# Binder substitutions against a DUF4440 domain-containing protein

Target, a DUF4440 domain-containing protein: MKQVILLSTAMLLLFGCTKSTFEADKLAIQQAMDNQEQCWSSGDIDGFMSGYWKSDSLRFMGKRGITKGWQTTLDNYKKSYPDKAAMGKLVFEVVSYEPLNPTQMFVTGKWTLLRERDTLGGYYSLIWRKIDGDWKVVFDHTS

Starting minibinder: SDDDDEFRFSAGNEDESAELARALLAAMRKIAARPGGADDEEDFELIEREYRRYRRRRARRAAQ

Modelled complex:
Amino acid sequence: MKQVILLSTAMLLLFGCTKSTFEADKLAIQQAMDNQEQCWSSGDIDGFMSGYWKSDSLRFMGKRGITKGWQTTLDNYKKSYPDKAAMGKLVFEVVSYEPLNPTQMFVTGKWTLLRERDTLGGYYSLIWRKIDGDWKVVFDHTS
Amino acid sequence: SDDDDEFRFSAGNEDESAELARALLAAMRKIAARPGGADDEEDFELIEREYRRYRRRRARRAAQ
Repeated sequence: MKQVILLSTAMLLLFGCTKSTFEADKLAIQQAMDNQEQCWSSGDIDGFMSGYWKSDSLRFMGKRGITKGWQTTLDNYKKSYPDKAAMGKLVFEVVSYEPLNPTQMFVTGKWTLLRERDTLGGYYSLIWRKIDGDWKVVFDHTS
Repeated sequence: SDDDDEFRFSAGNEDESAELARALLAAMRKIAARPGGADDEEDFELIEREYRRYRRRRARRAAQ
């Protein structure tokens, strides 16, 4: 009786993990984006950048062109946002999650920067990749 | 200064952003379907070419 119950529980857990991988991946990405919002809004650009793939191959594609590499992207953010007043409060709104394969997710949405003097906003398209058990942004187009 | 704000979000046209997102997604689906062993640099260079091609088409329409 007890062994049958234990086997049934293990079987449900295995099925749950397999069938709910997409939902678990969405949640993990949501949590990573929430952490990015918190870091940015507290003035912590280094913490915000922990959501990005730490690699020379990282692509950030903005209004002014393509930036390659994690370090260059960090340096550019620090140059463009020198203090908390410039950084403001960041709010993400996800519009869609599109699975590409088991380890890659295409995410689109809207961003808002709430600052004392103004409010800025736009759209993003992101490729997230699961790397060593953690989801990281490997490609960022922001408009 | 405004010239140095390459990471500043600018208000974009929602339809234009959606059009680009669909083009990027299509390119990424092709790459994701490829057999393993591909170099990440080659994959992202392909996406960069598709992005630049899209940008050139947009500039041409705007200048017509």

Every structure and binding outcome here is predicted by computation rather than measured.

## Mutant 1

Q: The starting binder is the first baseline. Its E6 grazes target R64 and S80, its R29 forms a salt bridge with target E98, and its I47 rests on target F139. Is E6→D/R29→E/I47→M predicted to be a stronger binder or a weaker one?

A: A weaker one, so the baseline stays. No reliable bound arrangement emerges. Repulsion between the new E29 and target E98 is a plausible cause, though the three substitutions are not separated here.

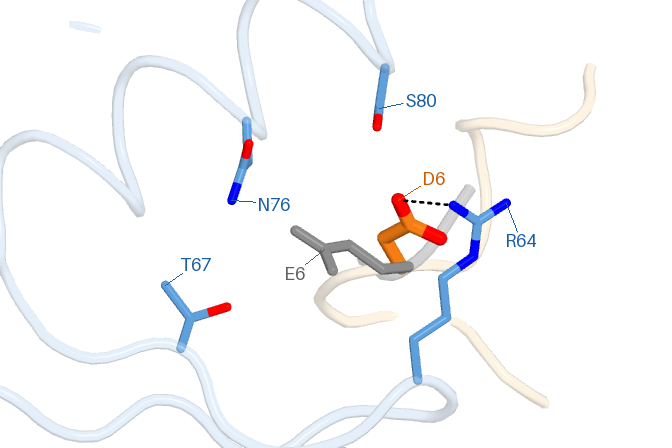
E6→D near target R64, T67, N76 and S80, with the old side chain gray, the new one orange and target residues blue. Dashes in these pictures mark polar contacts in a single prediction; a bond that most other predictions lack is treated as absent in the text.

## Mutant 2

Q: Binder M28, in helix 2, lies against target L100 and I127. Does M28→F weaken or strengthen the predicted grip?

A: It strengthens it, and this mutant becomes the baseline. F28 keeps those contacts and also reaches target F139. A fairly rigid nonpolar side chain may suit this hydrophobic patch better than flexible methionine.

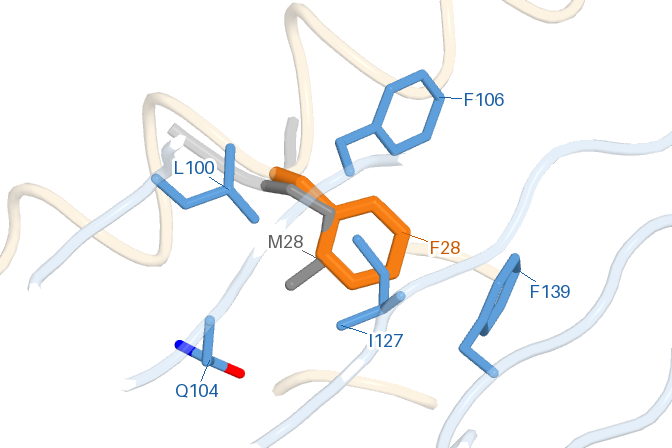
M28→F with target L100, Q104, F106, I127 and F139.

## Mutant 3

Q: One turn along the helix, binder A32 touches target L100. Does A32→W weaken or strengthen the modelled association?

A: It does neither and is not kept. W32 contacts target L100, Q104 and I127, and the binder shifts position. The cost of accommodating the large ring may cancel the benefit of extra packing.

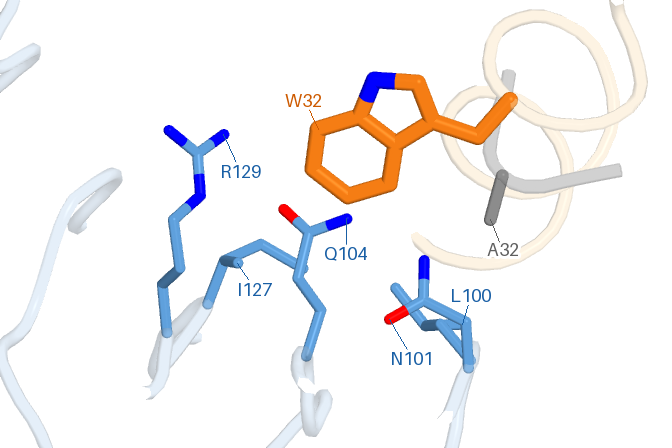
A32→W with target L100, N101, Q104, I127 and R129.

## Mutant 4

Q: Binder loop residue N13 brushes target Y123. Suppose N13→I is present. Is the result predicted to be a poorer binder?

A: No, about as good as before, and the baseline stays. I13 makes no lasting target contact, so its hydrophobic surface probably has nothing to bury against.

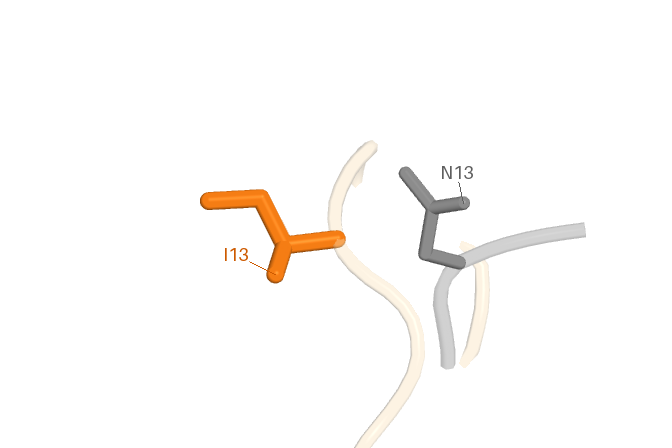
N13→I, with the old binder overlaid on the new pose and no target residue close enough to draw.

## Mutant 5

Q: In the current baseline, binder E6 and A11 have no stable target partner, while R52 in helix 3 grazes target I66. Is E6→V/A11→G/R52→Q expected to bind more strongly or more weakly?

A: Neither; predicted binding is equivalent, and nothing is carried forward. V6 and G11 remain unengaged, and Q52 still grazes I66. A salt bridge appears between binder E14 and target K110 without a net benefit.

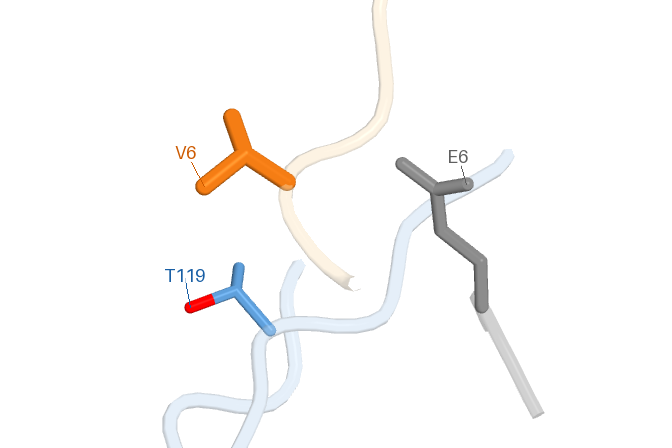
E6→V near target T119, with the old binder overlaid on the new pose.

## Mutant 6

Q: Binder F28 sits against target L100, I127 and F139, while binder E6 and A11 lack steady contacts. Does E6→D/A11→R/F28→M loosen or tighten the computed grip?

A: It loosens it, so the baseline holds. M28 retains L100 and I127 but loses F139. D6 brushes target L120, R11 finds no partner, and binder F44 gains contact with target W53. The return to methionine is the likeliest cause, since it reverses mutant 2.

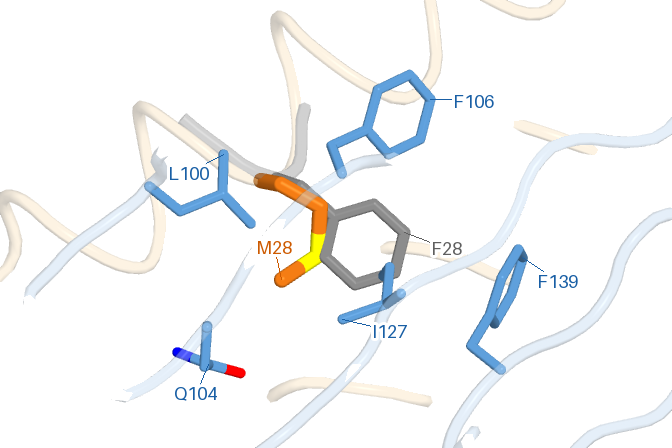
F28→M with target L100, Q104, F106, I127 and F139.

## Mutant 7

Q: Binder R8, in helix 1, lightly touches target W111. Does R8→K weaken or strengthen the predicted association?

A: It does neither, and R8 stays. K8 preserves the positive charge but holds no consistent contact, suggesting that the light touch on W111 contributes little.

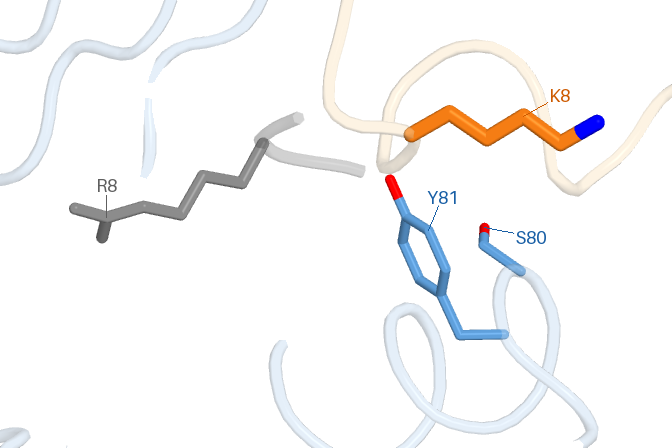
R8→K near target S80 and Y81, with the old binder overlaid on the new pose.

## Mutant 8

Q: Binder E6, in helix 1, has no steady partner. Suppose E6→D is made alone. Does predicted binding become poorer?

A: No, it is about as good, and the baseline is unchanged. The shorter acid only skims target L120. Its neutrality here suggests that the accompanying substitutions account for the losses in mutants 1 and 6.

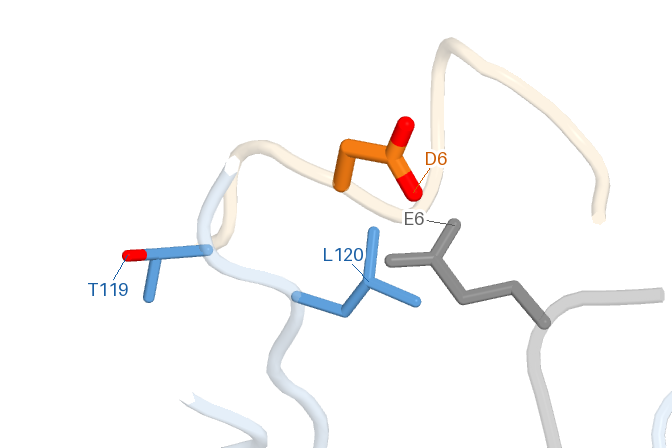
E6→D near target T119 and L120, with the old binder overlaid on the new pose.

## Mutant 9

Q: Binder E41, in helix 3, hydrogen-bonds to target S57 and forms salt bridges with target R59 and K68. Which better describes E41→Y: a stronger predicted binder or a weaker one?

A: A weaker one, and it is dropped. Y41 merely grazes R59, and a new salt bridge from binder E48 to target K68 does not make up the loss. This positively charged patch appears to prefer a carboxylate to a neutral ring.

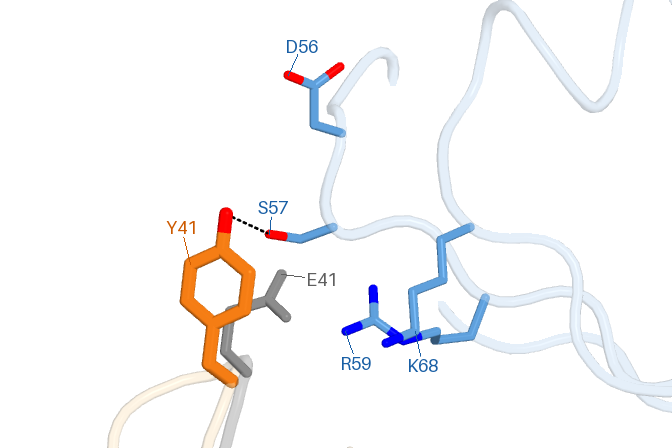
E41→Y with target D56, S57, R59 and K68.

## Mutant 10

Q: Binder S10, in helix 1, just reaches target G121. Does S10→N weaken or strengthen the modelled grip?

A: Neither; it is essentially unchanged, and S10 stays. N10 brushes target K63, W111, G121, G122 and S143, contacts probably too glancing to matter.

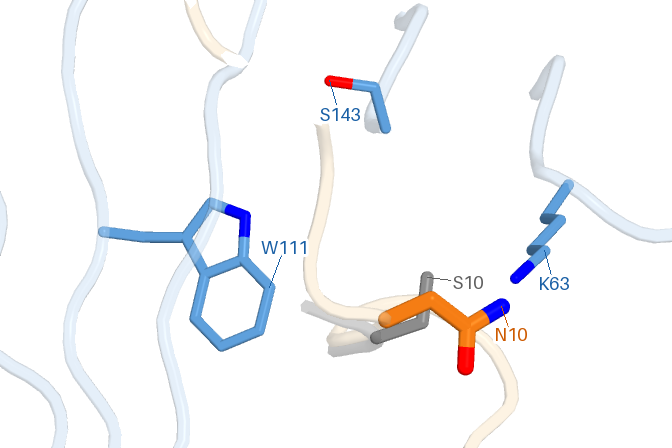
S10→N with target K63, W111 and S143.

## Mutant 11

Q: The binder's F9 grazes target L120, and its L25 lies on target E98 and F106. Its E48 rests against target R59 and I66, forming a salt bridge with R59. Does F9→W/L25→I/E48→G weaken or strengthen the computed association?

A: It weakens it, so the baseline remains. W9 settles against target W111, and I25 adds target L100 to its contacts. G48 keeps only a faint touch on I66, while binder E45 pairs with R59. Glycine is a reasonable suspect because it removes charge and packing and tends to destabilize helices, but its effect is not isolated.

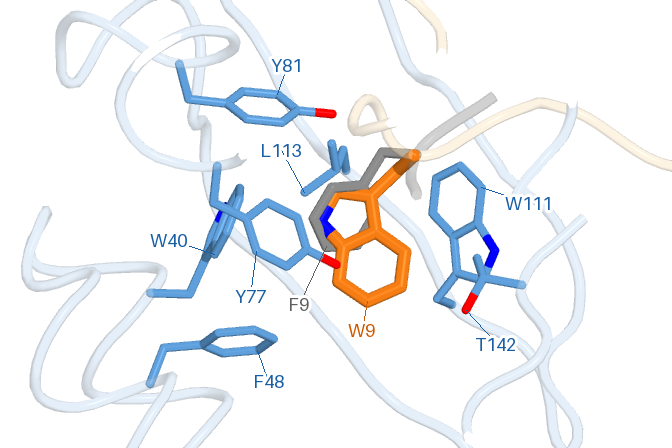
F9→W with target W40, F48, Y77, Y81, W111, L113 and T142.

## Mutant 12

Q: In this baseline, binder F7 has no stable contact, F28 meets target L100, I127 and F139, and E41 engages target S57, R59 and K68. Suppose F7→V/F28→A/E41→D is present. Is a poorer binder predicted?

A: No, a better one, and all three substitutions enter the baseline. The binder shifts, placing A28 against target L100, F106 and I127, while binder positions 24 and 28 both lose target F139. D41 keeps the S57 hydrogen bond and R59 salt bridge but loses K68, and V7 remains unengaged. A small residue at 28 may let helix 2 seat differently, but the contacts alone do not explain the gain, and no single substitution can take the credit.

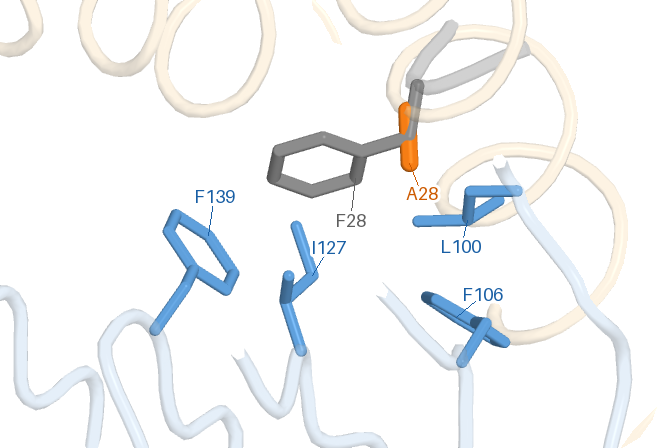
F28→A with target L100, F106, I127 and F139.

## Mutant 13

Q: Binder G12, in the loop before helix 2, makes no lasting target contact. Is G12→L predicted to be a stronger binder than the baseline or a weaker one?

A: A stronger one, and it becomes the baseline. L12 rests against target S143. The gain may come from this added packing, from a loop less flexible without glycine, or from both.

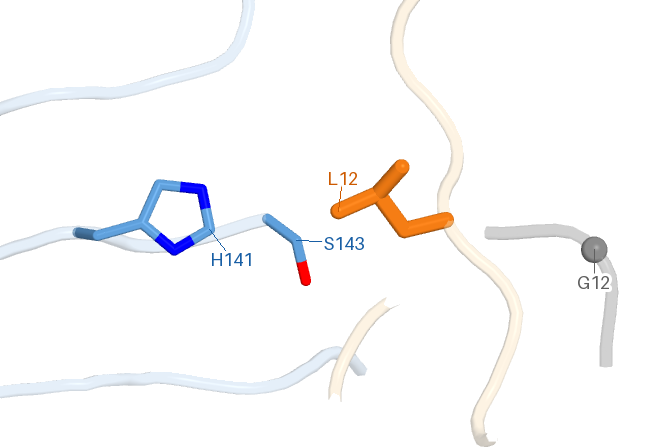
G12→L near target H141 and S143, with the old binder overlaid on the new pose.

## Mutant 14

Q: The binder's A21 skims target F106, T108 and S125, its L25 contacts target E98 and F106, and its Y51 lies on target M61 and H141. Does A21→P/L25→M/Y51→L weaken or strengthen the predicted grip?

A: It weakens it greatly and is discarded. Each new residue keeps the same neighbors, but the binder moves. Its E14 loses both the salt bridge to target K110 and the packing against target Y123. New hydrogen bonds from binder R29 and A32 to target P99 and N101, and contact between binder A28 and target I127, do not compensate. Proline lacks a backbone NH and may distort helix 2, although the other substitutions could contribute.

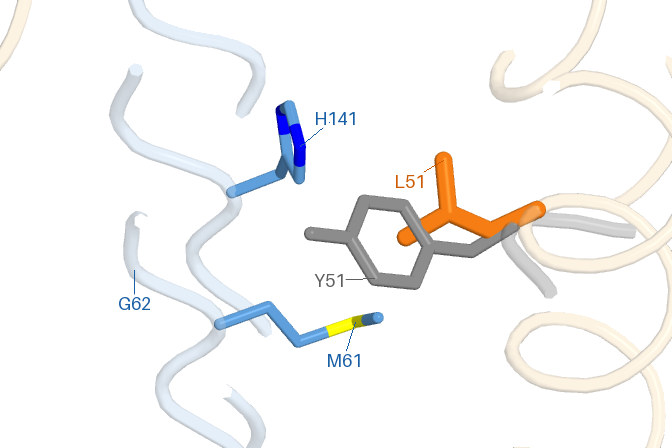
Y51→L with target M61, G62 and H141.

## Mutant 15

Q: Binder A28 now nestles against target L100 and F106. Does A28→M weaken or strengthen the modelled association?

A: It weakens it, so alanine stays. M28 keeps L100 but trades F106 for target I127, and binder A32 loses its contact with L100. The long, flexible chain may hold the helix away from the surface. Size alone is an incomplete explanation, because phenylalanine outperforms methionine in the earlier baseline.

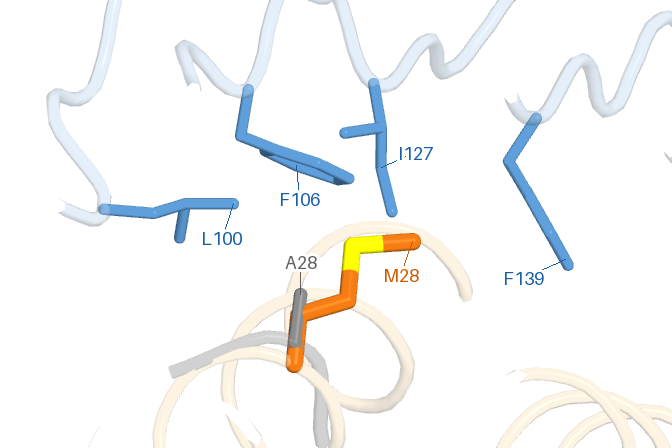
A28→M with target L100, F106, I127 and F139.

## Mutant 16

Q: Suppose the same binder alanine, against target L100 and F106, undergoes A28→E. Is the mutant expected to be a poorer binder?

A: Yes, a far poorer one, and it is not kept. The binder can no longer be placed reliably on the target. Burying a charge in this hydrophobic patch probably strips it of water without supplying a partner.

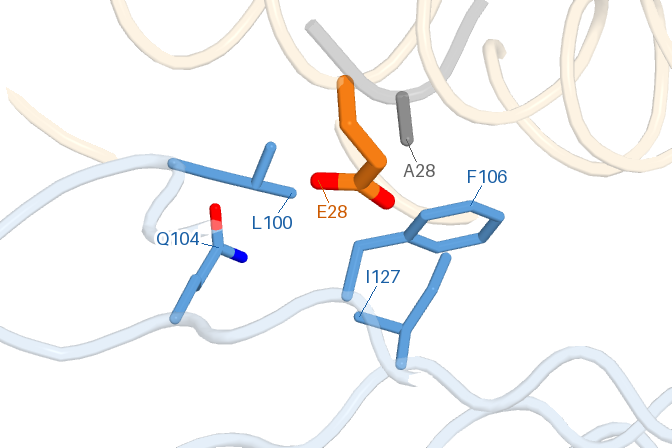
A28→E with target L100, Q104, F106 and I127.

## Mutant 17

Q: Binder S10, A18 and Y54, one in each helix, have no consistent target contacts in this baseline. Is S10→E/A18→R/Y54→W a stronger or a weaker predicted binder?

A: Neither; it is equivalent, and the baseline stands. The new side chains also stay out of the interface, which likely explains why changes in charge and size are tolerated.

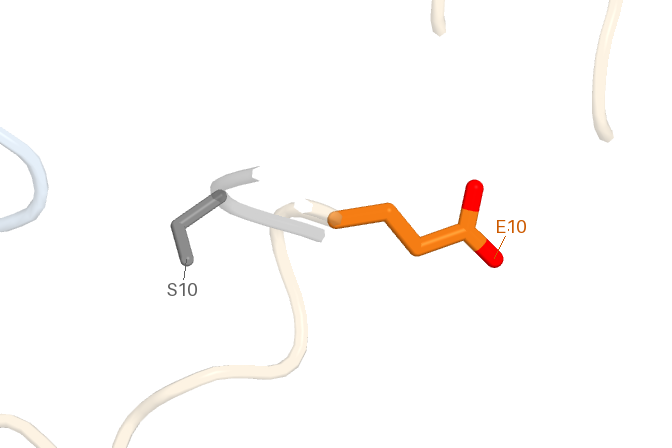
S10→E, with the old binder overlaid on the new pose and no target residue close enough to draw.

## Mutant 18

Q: Binder L20, in helix 2, leans on target H141, while binder A18 and loop residue D39 lack stable partners. Does A18→R/L20→A/D39→S loosen or tighten the computed grip?

A: Neither; it is essentially unchanged, and none of the substitutions is kept. A20 loses H141, and R18 and S39 remain unengaged. Binder F9 gains packing against target M61, G65 and I66. Either that offsets the loss or L20 contributes little.

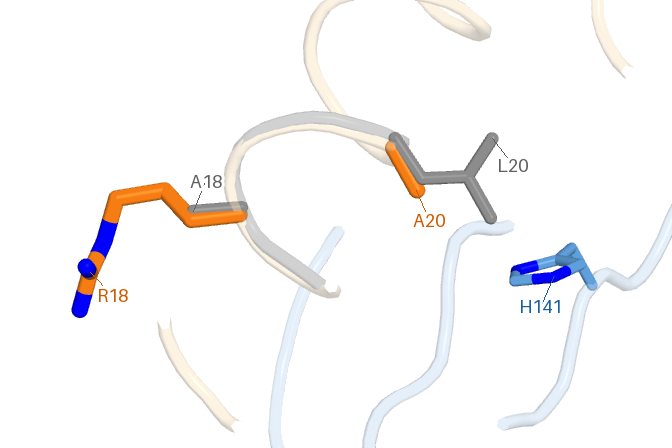
L20→A/A18→R with target H141.

## The final design and what the target favors

The best design is mutant 13, which carries F7→V/G12→L/M28→A/E41→D relative to the start. It is predicted to bind far better than the starting binder, with a confidently modelled interface.

Final sequence: SDDDDEVRFSALNEDESAELARALLAAARKIAARPGGADDDEDFELIEREYRRYRRRRARRAAQ

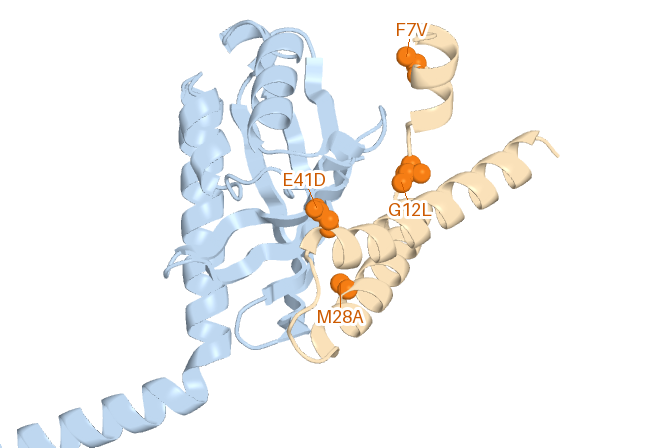
The final complex, with the target pale blue, the binder pale orange and side chains that differ from the start as orange spheres.

The predictions favor a binder that lays nonpolar side chains from helices 2 and 3 across the target's strands. Binder L24, L25, A28 and A32 cover the patch around target L100 and F106. Binder F44 and I47 meet target F139, and binder Y51 meets target M61 and H141. Position 28 is especially sensitive: alanine suits the final arrangement and phenylalanine an earlier one, each doing better than methionine. Leucine at binder position 12 extends the interface to target S143.

Around this core, the modelled interface pairs opposite charges: binder E14 with target K110, binder R29 with target E98, binder D40 with target R129, and binder D41 and E48 with target R59. An acid at 41 has the most direct support, since replacing it with tyrosine alone weakens predicted binding.

The predictions argue against an acid at binder position 28 and, less certainly because other substitutions accompany them, against glutamate at 29, glycine at 48 and proline at 21. Extra bulk at 32 brings no predicted gain, nor do changes that leave a side chain out of reach of the target or only grazing it.